The binder covers a surface of an Ohr subfamily peroxiredoxin where an exposed strand edge runs beside several helices. This 63-residue minibinder pairs its own strand with that edge and lays two helices across the neighboring face.

Target: MGGPGGEGTNPEQLFAAGYSACFDSALNLVARQKRIKIEGSEVTATVSFGKTEDGGFGIAVVLSVHVKGVDYETAVSLAEGAHAACPYSRATRGNIAVDINVIKKHSIGGGY

Starting binder: MEEETVTFTFNDENQRIAKKIYKAVDEFLEEVGVEGLSGEELLELLLEMSEIAAEIMEEEMAQ

Backbone model:
């Protein structure tokens, strides 16, 4: 049946939605455990499907994490904790390239 | 080869939904395990995790 978009199943769309939601939950859990107040969070998952150099099939994920109300080093610490806890991260560890891109408080259009 | 990218943004406005998804997916992974998966088995696992997440999102939005 349809997922986001209302047309046939798109595995990338379903996976991106689930991963971003689960990662956000993990990030907020870690913040609570560390007694760190945040003003909000957004997780953007970008999922790519393609062939690897050895001819296999691969999935790659970039998670862009924006944590409001904390400095960059704290946001990185929270993101690292979330990556350790998140069930999607645990399922993909060692099998899929997952990059965590923690956003600095910059204007729209990016950060490192 | 087709290189398709999909972007999805989740924010904490729907934190209740995110917690339900986290719990359901985490319980699913504990039940099935992740050791020794082939590439095809991993893809199937990822799709099942994502279907669980999608069902929860649809149920919560329909209310």
């Amino acid at each position: 049946m349809g997922g986001p978009g209302g047309e046939g199943t798109n595995p990338e769309q379903l996976f991106a939605a689930g991963y971003s939601a689960c990662f956000d939950s993990a990030l907020n859990l870690v913040a609570r455990q560390k007694r760190i107040k945040i003003e909000g969070s957004e997780v953007t998952a970008t999922v790519s499907f393609g062939k690897t150099e050895d001819g296999g099939f691969g999935i790659a994920v970039v998670l862009s994490v924006h944590v409001k109300g904390v400095d960059y080093e704290t946001a990185v610490s929270l993101a690292e904790g979330a990556h350790a806890a998140c069930p999607y991260s645990r399922a993909t560890r060692g099998n899929i390239a997952v990059d965590i891109n923690v956003i600095k408080k910059h204007s729209i259009g990016g950060g490192y | 080869m087709e290189e398709e990218t999909v972007t999805f943004t989740f924010n904490d406005e729907n934190q209740r939904i995110a917690k339900k998804i986290y719990k359901a997916v985490d319980e699913f992974l504990e039940e099935v395990g992740v050791e020794g998966l082939s590439g095809e088995e991993l893809l199937e696992l990822l799709l099942e995790m994502s279907e669980i997440a999608a069902e929860i999102m649809e149920e919560e939005m329909a209310q």

All structures and outcomes here are computed predictions, unconfirmed by experiment. Residues belong to the binder unless marked as the target's.

## V6Y/T9L

On the strand, V6 rests against target E12 and Q13, and T9 hydrogen-bonds to target T44. Imagine making V6Y/T9L: how does affinity compare?

It is predicted to be lower. Y6 keeps its backbone pairing but trades target Q13 for target N10, and L9 cannot make the side-chain hydrogen bond. Either change could be responsible.

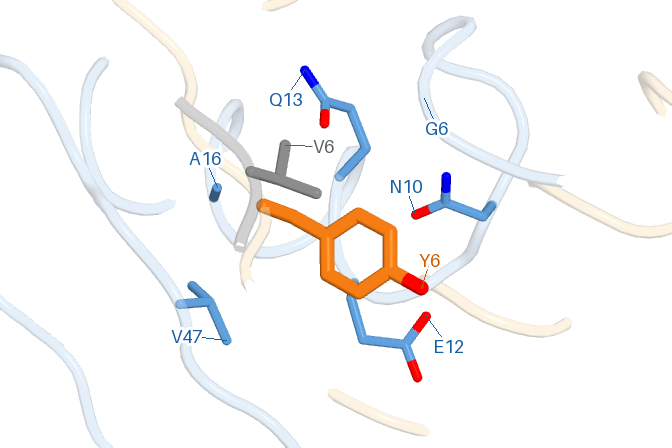
V6Y near target N10, E12 and Q13, with the old side chain gray, the new one orange and target residues blue. The close-ups each come from a single predicted structure, whose polar contacts are dashed; the description keeps to bonds found in a majority of the models.

## E2H/V6M/M57Q

E2 only grazes the target, while M57, in the second helix, meets target A17. What does E2H/V6M/M57Q do to engagement?

Predicted engagement is far weaker. No reliable pose emerges, so contacts cannot tell us why.

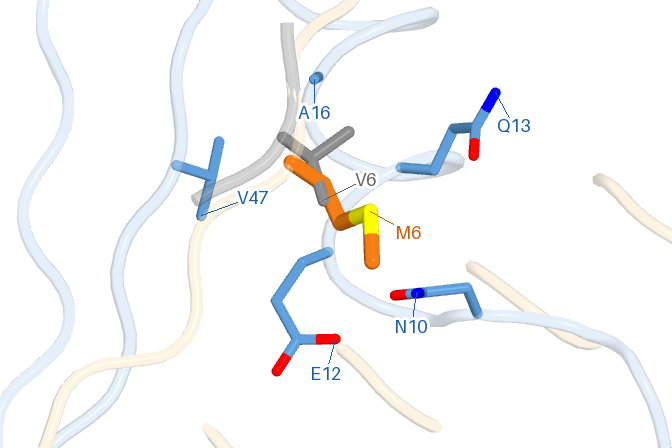
V6M beside target E12, Q13 and V47.

## V6I/L42S

L42, in the second helix, leans on target N95. Is V6I/L42S a tighter or looser binder?

Neither: modelled affinity is about the same. Isoleucine, branched like valine, preserves the contacts at position 6. S42 still touches target N95 and hydrogen-bonds to the backbone of target A91, perhaps offsetting its smaller size.

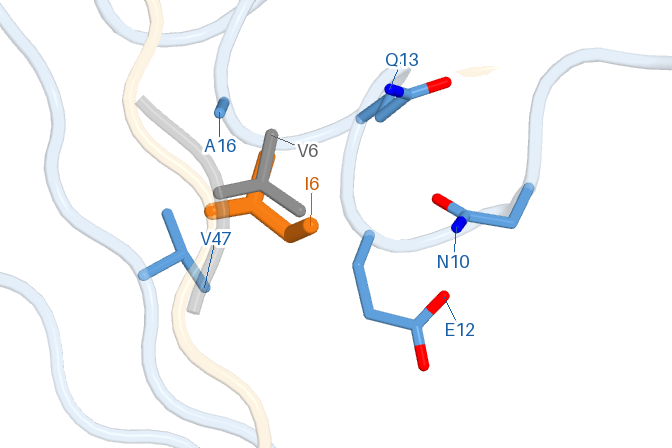
V6I beside target E12, Q13 and V47.

## E4H/A18V

E4 pairs with target F49, close to the like charge of target E12. A18, in the first helix, brushes target A21, D24 and S25. Does E4H/A18V weaken the interaction?

Yes, severely in the prediction, leaving no dependable pose. Valine may crowd the facing helix, but this mutant cannot separate the two mutations.

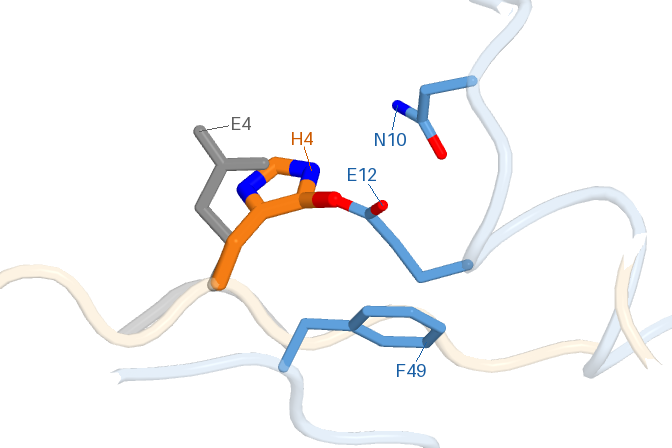
E4H near target N10, E12 and F49.

## T5L/Y22W/D26F

T5 touches target S48. In the first helix, Y22 nestles among target C22, S25, A26 and P87, and D26 forms a salt bridge with target R90. Where does T5L/Y22W/D26F leave affinity?

Computed affinity falls, and the pose is uncertain. Phenylalanine cannot form the salt bridge, which is one plausible cost.

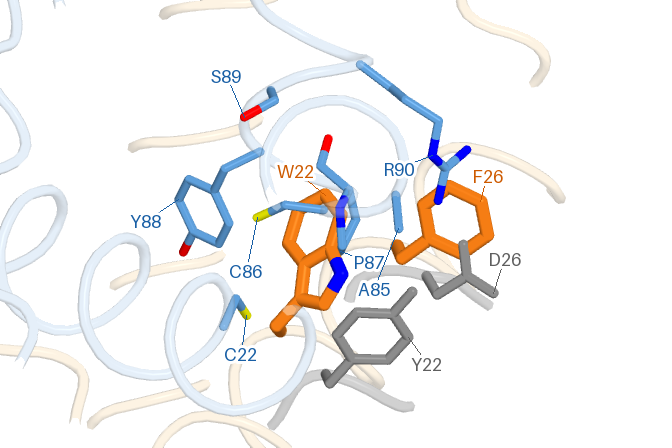
Y22W/D26F laid onto the earlier pose, near target C22, P87 and R90.

## V6N/T7F/S50L

Next to V6, T7 hydrogen-bonds to target T46. S50, in the second helix, bonds to the backbone of target F15. What should we expect from V6N/T7F/S50L?

Much weaker predicted engagement, without a trustworthy pose. Replacing two small hydroxyl-bearing residues with bulky hydrophobic ones may sacrifice both bonds and fit, though N6 could also contribute.

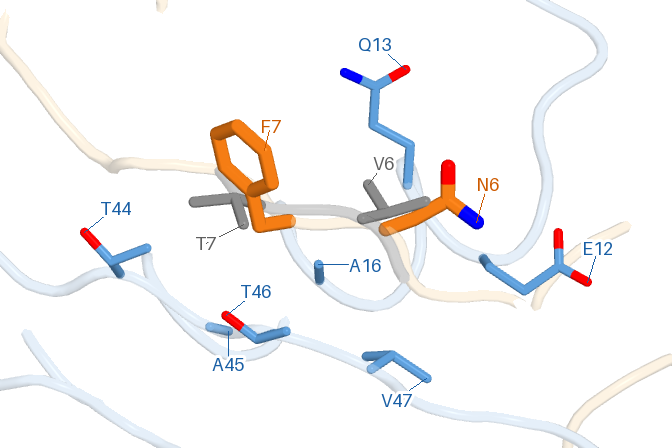
V6N/T7F beside target E12, Q13 and T46.

## E4W/F8R/I21Y

E4 lies near target E12, F8 covers target A16 and A17, and I21 skims target A21. Is E4W/F8R/I21Y tighter or looser?

Far looser, as modelled, with no clear placement. Charged arginine may suit the alanine patch poorly, or the new rings may not fit.

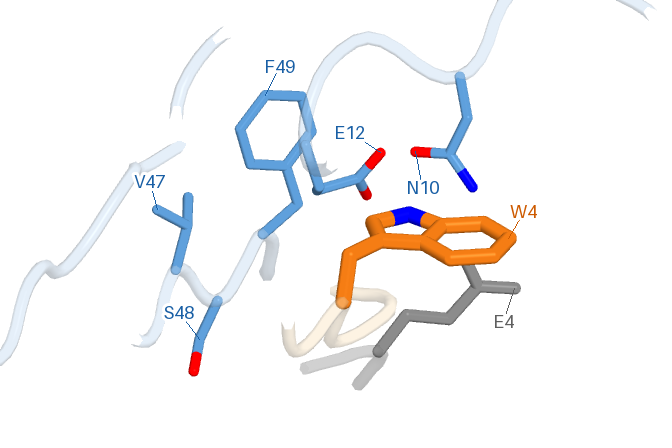
E4W laid onto the earlier pose, near target E12 and F49.

## E4N/L46M

E4 has an acidic neighbor in target E12, and L46, in the second helix, contacts target F15. Does E4N/L46M weaken the interaction?

No, predicted binding is essentially unaffected. N4 removes the like-charge pairing and M46 additionally reaches target I59, apparently without net benefit.

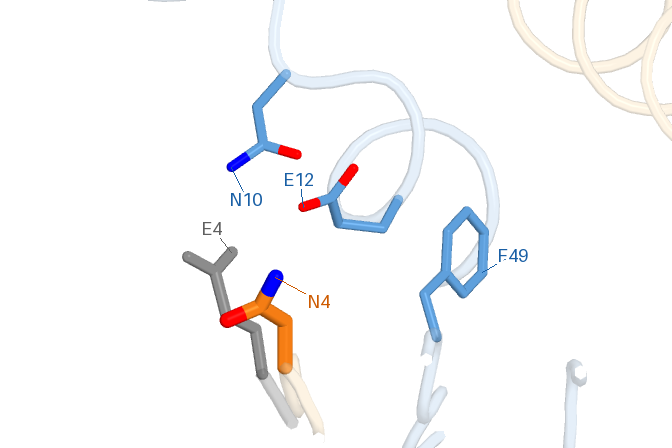
E4N near target N10, E12 and F49.

## E4H/F10T

E4 pairs with target F49, while F10, just past the strand, lies against target S20, A21 and D24. How does the affinity of E4H/F10T compare?

It is predicted to be higher, and this mutant replaces the starting design as the current lead. The pose shifts, sliding the strand pairing by two residues. H4 now pairs with target V47 and hydrogen-bonds to target N10, while T10 bonds to target D24 and S41. A hydroxyl plausibly suits that polar spot better than a phenyl ring, although neither mutation is tested alone.

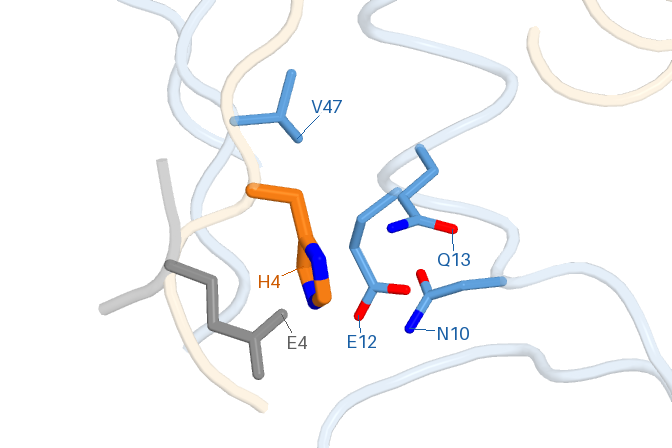
E4H near target N10, E12 and V47, with the old binder laid onto the new pose.

## Y22F/M57N

Y22 hydrogen-bonds to the backbone of target A85, and M57 still meets target A17. What follows for engagement from Y22F/M57N?

Modelled engagement is weaker than the current lead's. F22 loses that bond and its contact with target P87, while N57 scarcely reaches the target. Both losses may matter.

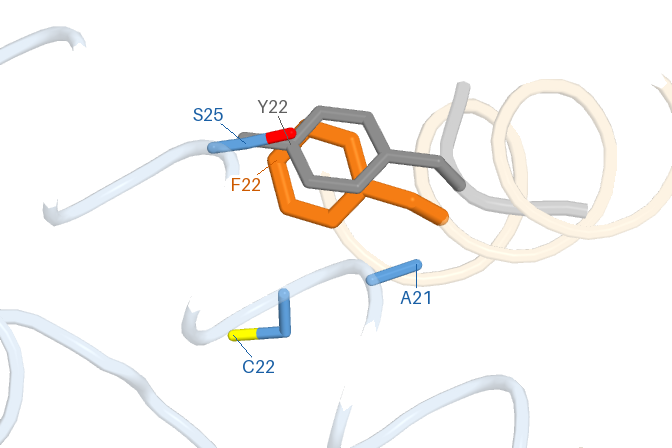
Y22F near target A21, C22 and S25, with the old binder laid onto the new pose.

## M1L/V6A/I21V

M1 and I21 make only glancing contacts, and V6 now sits over target A16 and A17. Does M1L/V6A/I21V bind more tightly or more loosely?

Neither: predicted affinity roughly matches the current lead's. A6 retains the packing and backbone pairing, suggesting that a small residue suffices in this alignment. L1 gains target S48 and G50, while V21 makes no lasting contact.

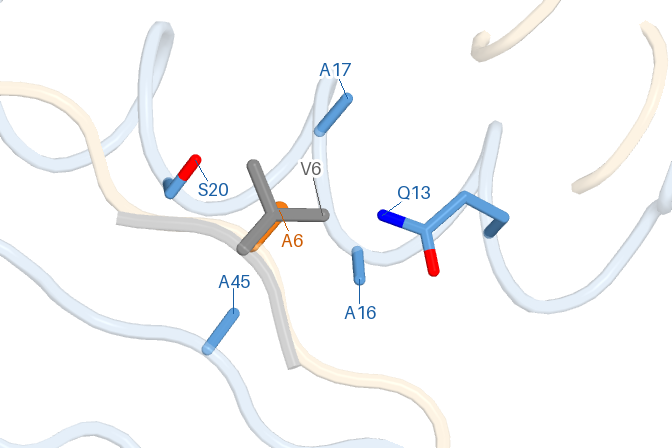
V6A beside target A16, A17 and A45.

## F8L/M49L

F8 now faces target S20, A21 and D24, and M49, in the second helix, spans target P87, Y88 and A91. Does F8L/M49L weaken the interaction?

Yes, according to the prediction. L8 keeps the same neighbors, but L49 retains only target Y88. Methionine's reach may matter, as may phenylalanine's broader surface.

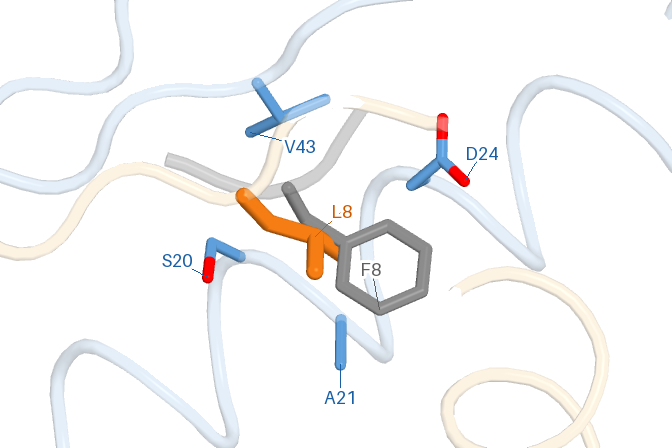
F8L beside target S20, A21 and D24.

## D26E/L42D

D26 touches target P87 and pairs with the charge of target R90, while L42 rests on target N95. What happens to affinity with D26E/L42D?

Computed affinity drops sharply, and no reliable pose remains. The longer glutamate may misplace the salt bridge, or position 42, which accepted neutral serine, may tolerate a charge poorly.

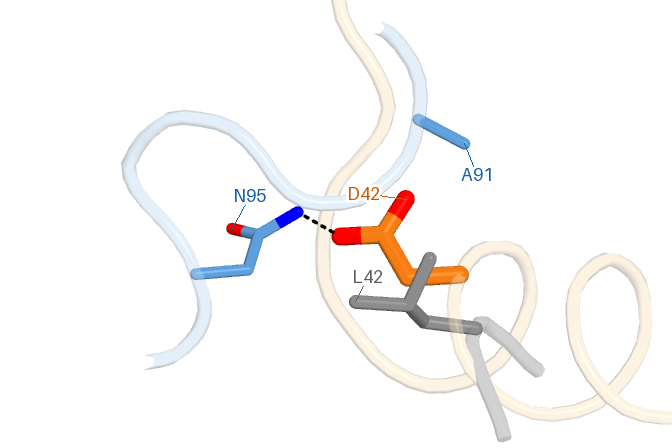
L42D near target A91 and N95.

## T9A/Y22W

T9 now hydrogen-bonds to target E42, and Y22 to the backbone of target A85. How does T9A/Y22W affect engagement?

It is predicted to weaken. A9 touches target T44 and W22 lies against target A21, C22, S25 and P87, but both hydrogen bonds disappear. Every mutant replacing Y22 fares worse, suggesting that tyrosine fits well, though other mutations always accompany the change.

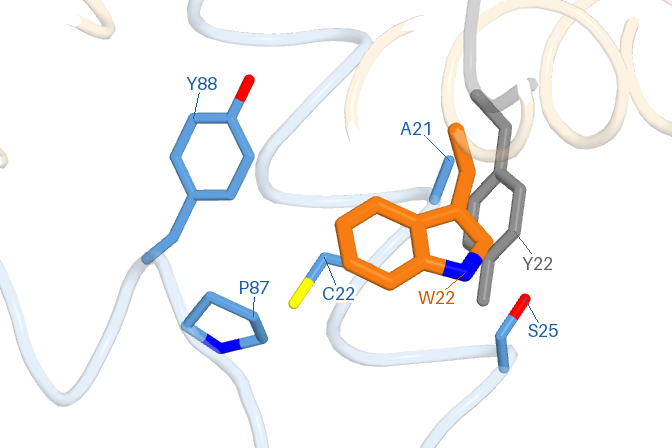
Y22W near target C22, S25 and P87, with the old binder laid onto the new pose.

## A18N/K19E

A18 hardly reaches target A21, and K19 sits near another positive charge, target R32. Is A18N/K19E tighter or looser?

Tighter, as modelled, and it becomes the current lead. N18 settles against target A21, and the strand regains its original alignment, with H4 opposite target F49. E19 only grazes target R32, so any contribution from it probably reflects relieved repulsion more than a salt bridge.

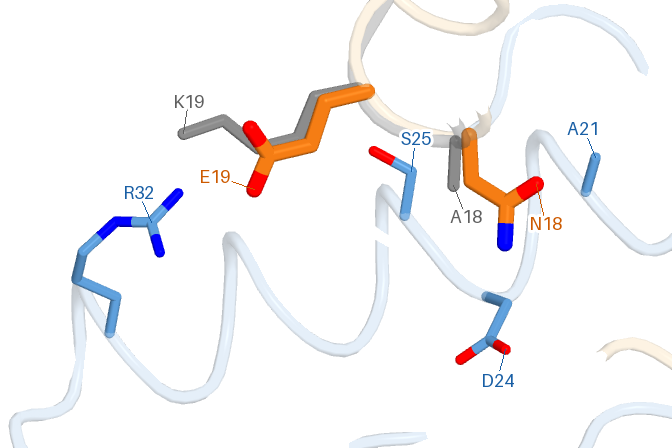
A18N/K19E near target A21, S25 and R32.

## G39P/L47F/A54G

In the second helix, G39 has no stable target contact, L47 meets target P11, and A54 brushes target L14. Does G39P/L47F/A54G weaken the interaction?

No, the predicted interaction tightens, and all three mutations are kept. F47 reaches both target P11 and F15, and S50 also settles against target F15. Added aromatic packing is a plausible reason. P39 and G54 gain no contacts, though they could affect the helix itself.

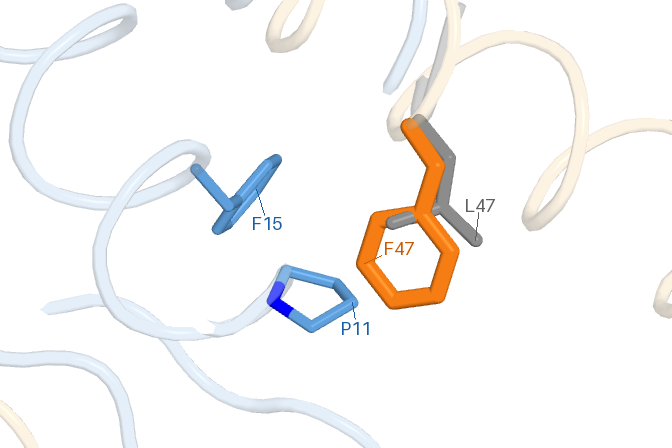
L47F beside target P11 and F15.

## What does this target want?

The best design carries E4H/F10T/A18N/K19E/G39P/L47F/A54G. It is predicted to bind far better than the start, with a confidently modelled interface.

Final binder: MEEHTVTFTTNDENQRINEKIYKAVDEFLEEVGVEGLSPEELLELLFEMSEIAGEIMEEEMAQ

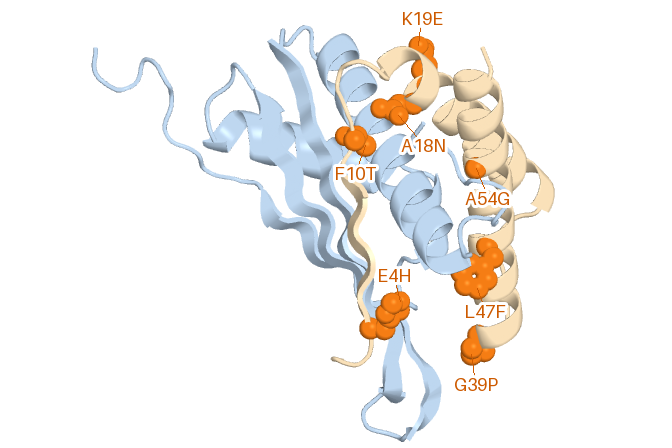
The final complex, with the target pale blue, the binder pale orange and side chains that differ from the start as orange spheres.

Along the target's exposed edge, the predictions favor backbone pairing through positions 4, 6, 8 and 10. They lean toward histidine at 4, a compact hydrophobic residue at 6, phenylalanine at 8, and threonine at 10 to hydrogen-bond with target D24.

In the first helix, they favor N18 against target A21, no positive charge at 19, tyrosine at 22, and aspartate at 26, which joins E30 in salt bridges to target R90. Hydrophobic V25, L29 and M49 cover the area around target P87. In the second helix, L46, aromatic F47 and small, polar S50 gather around target F15.

The predictions discourage charges at 8 and 42, bulky replacements for T7 and S50, and substitutions for Y22, D26, M49 or M57. Because every mutant combines mutations, each of these preferences remains an inference.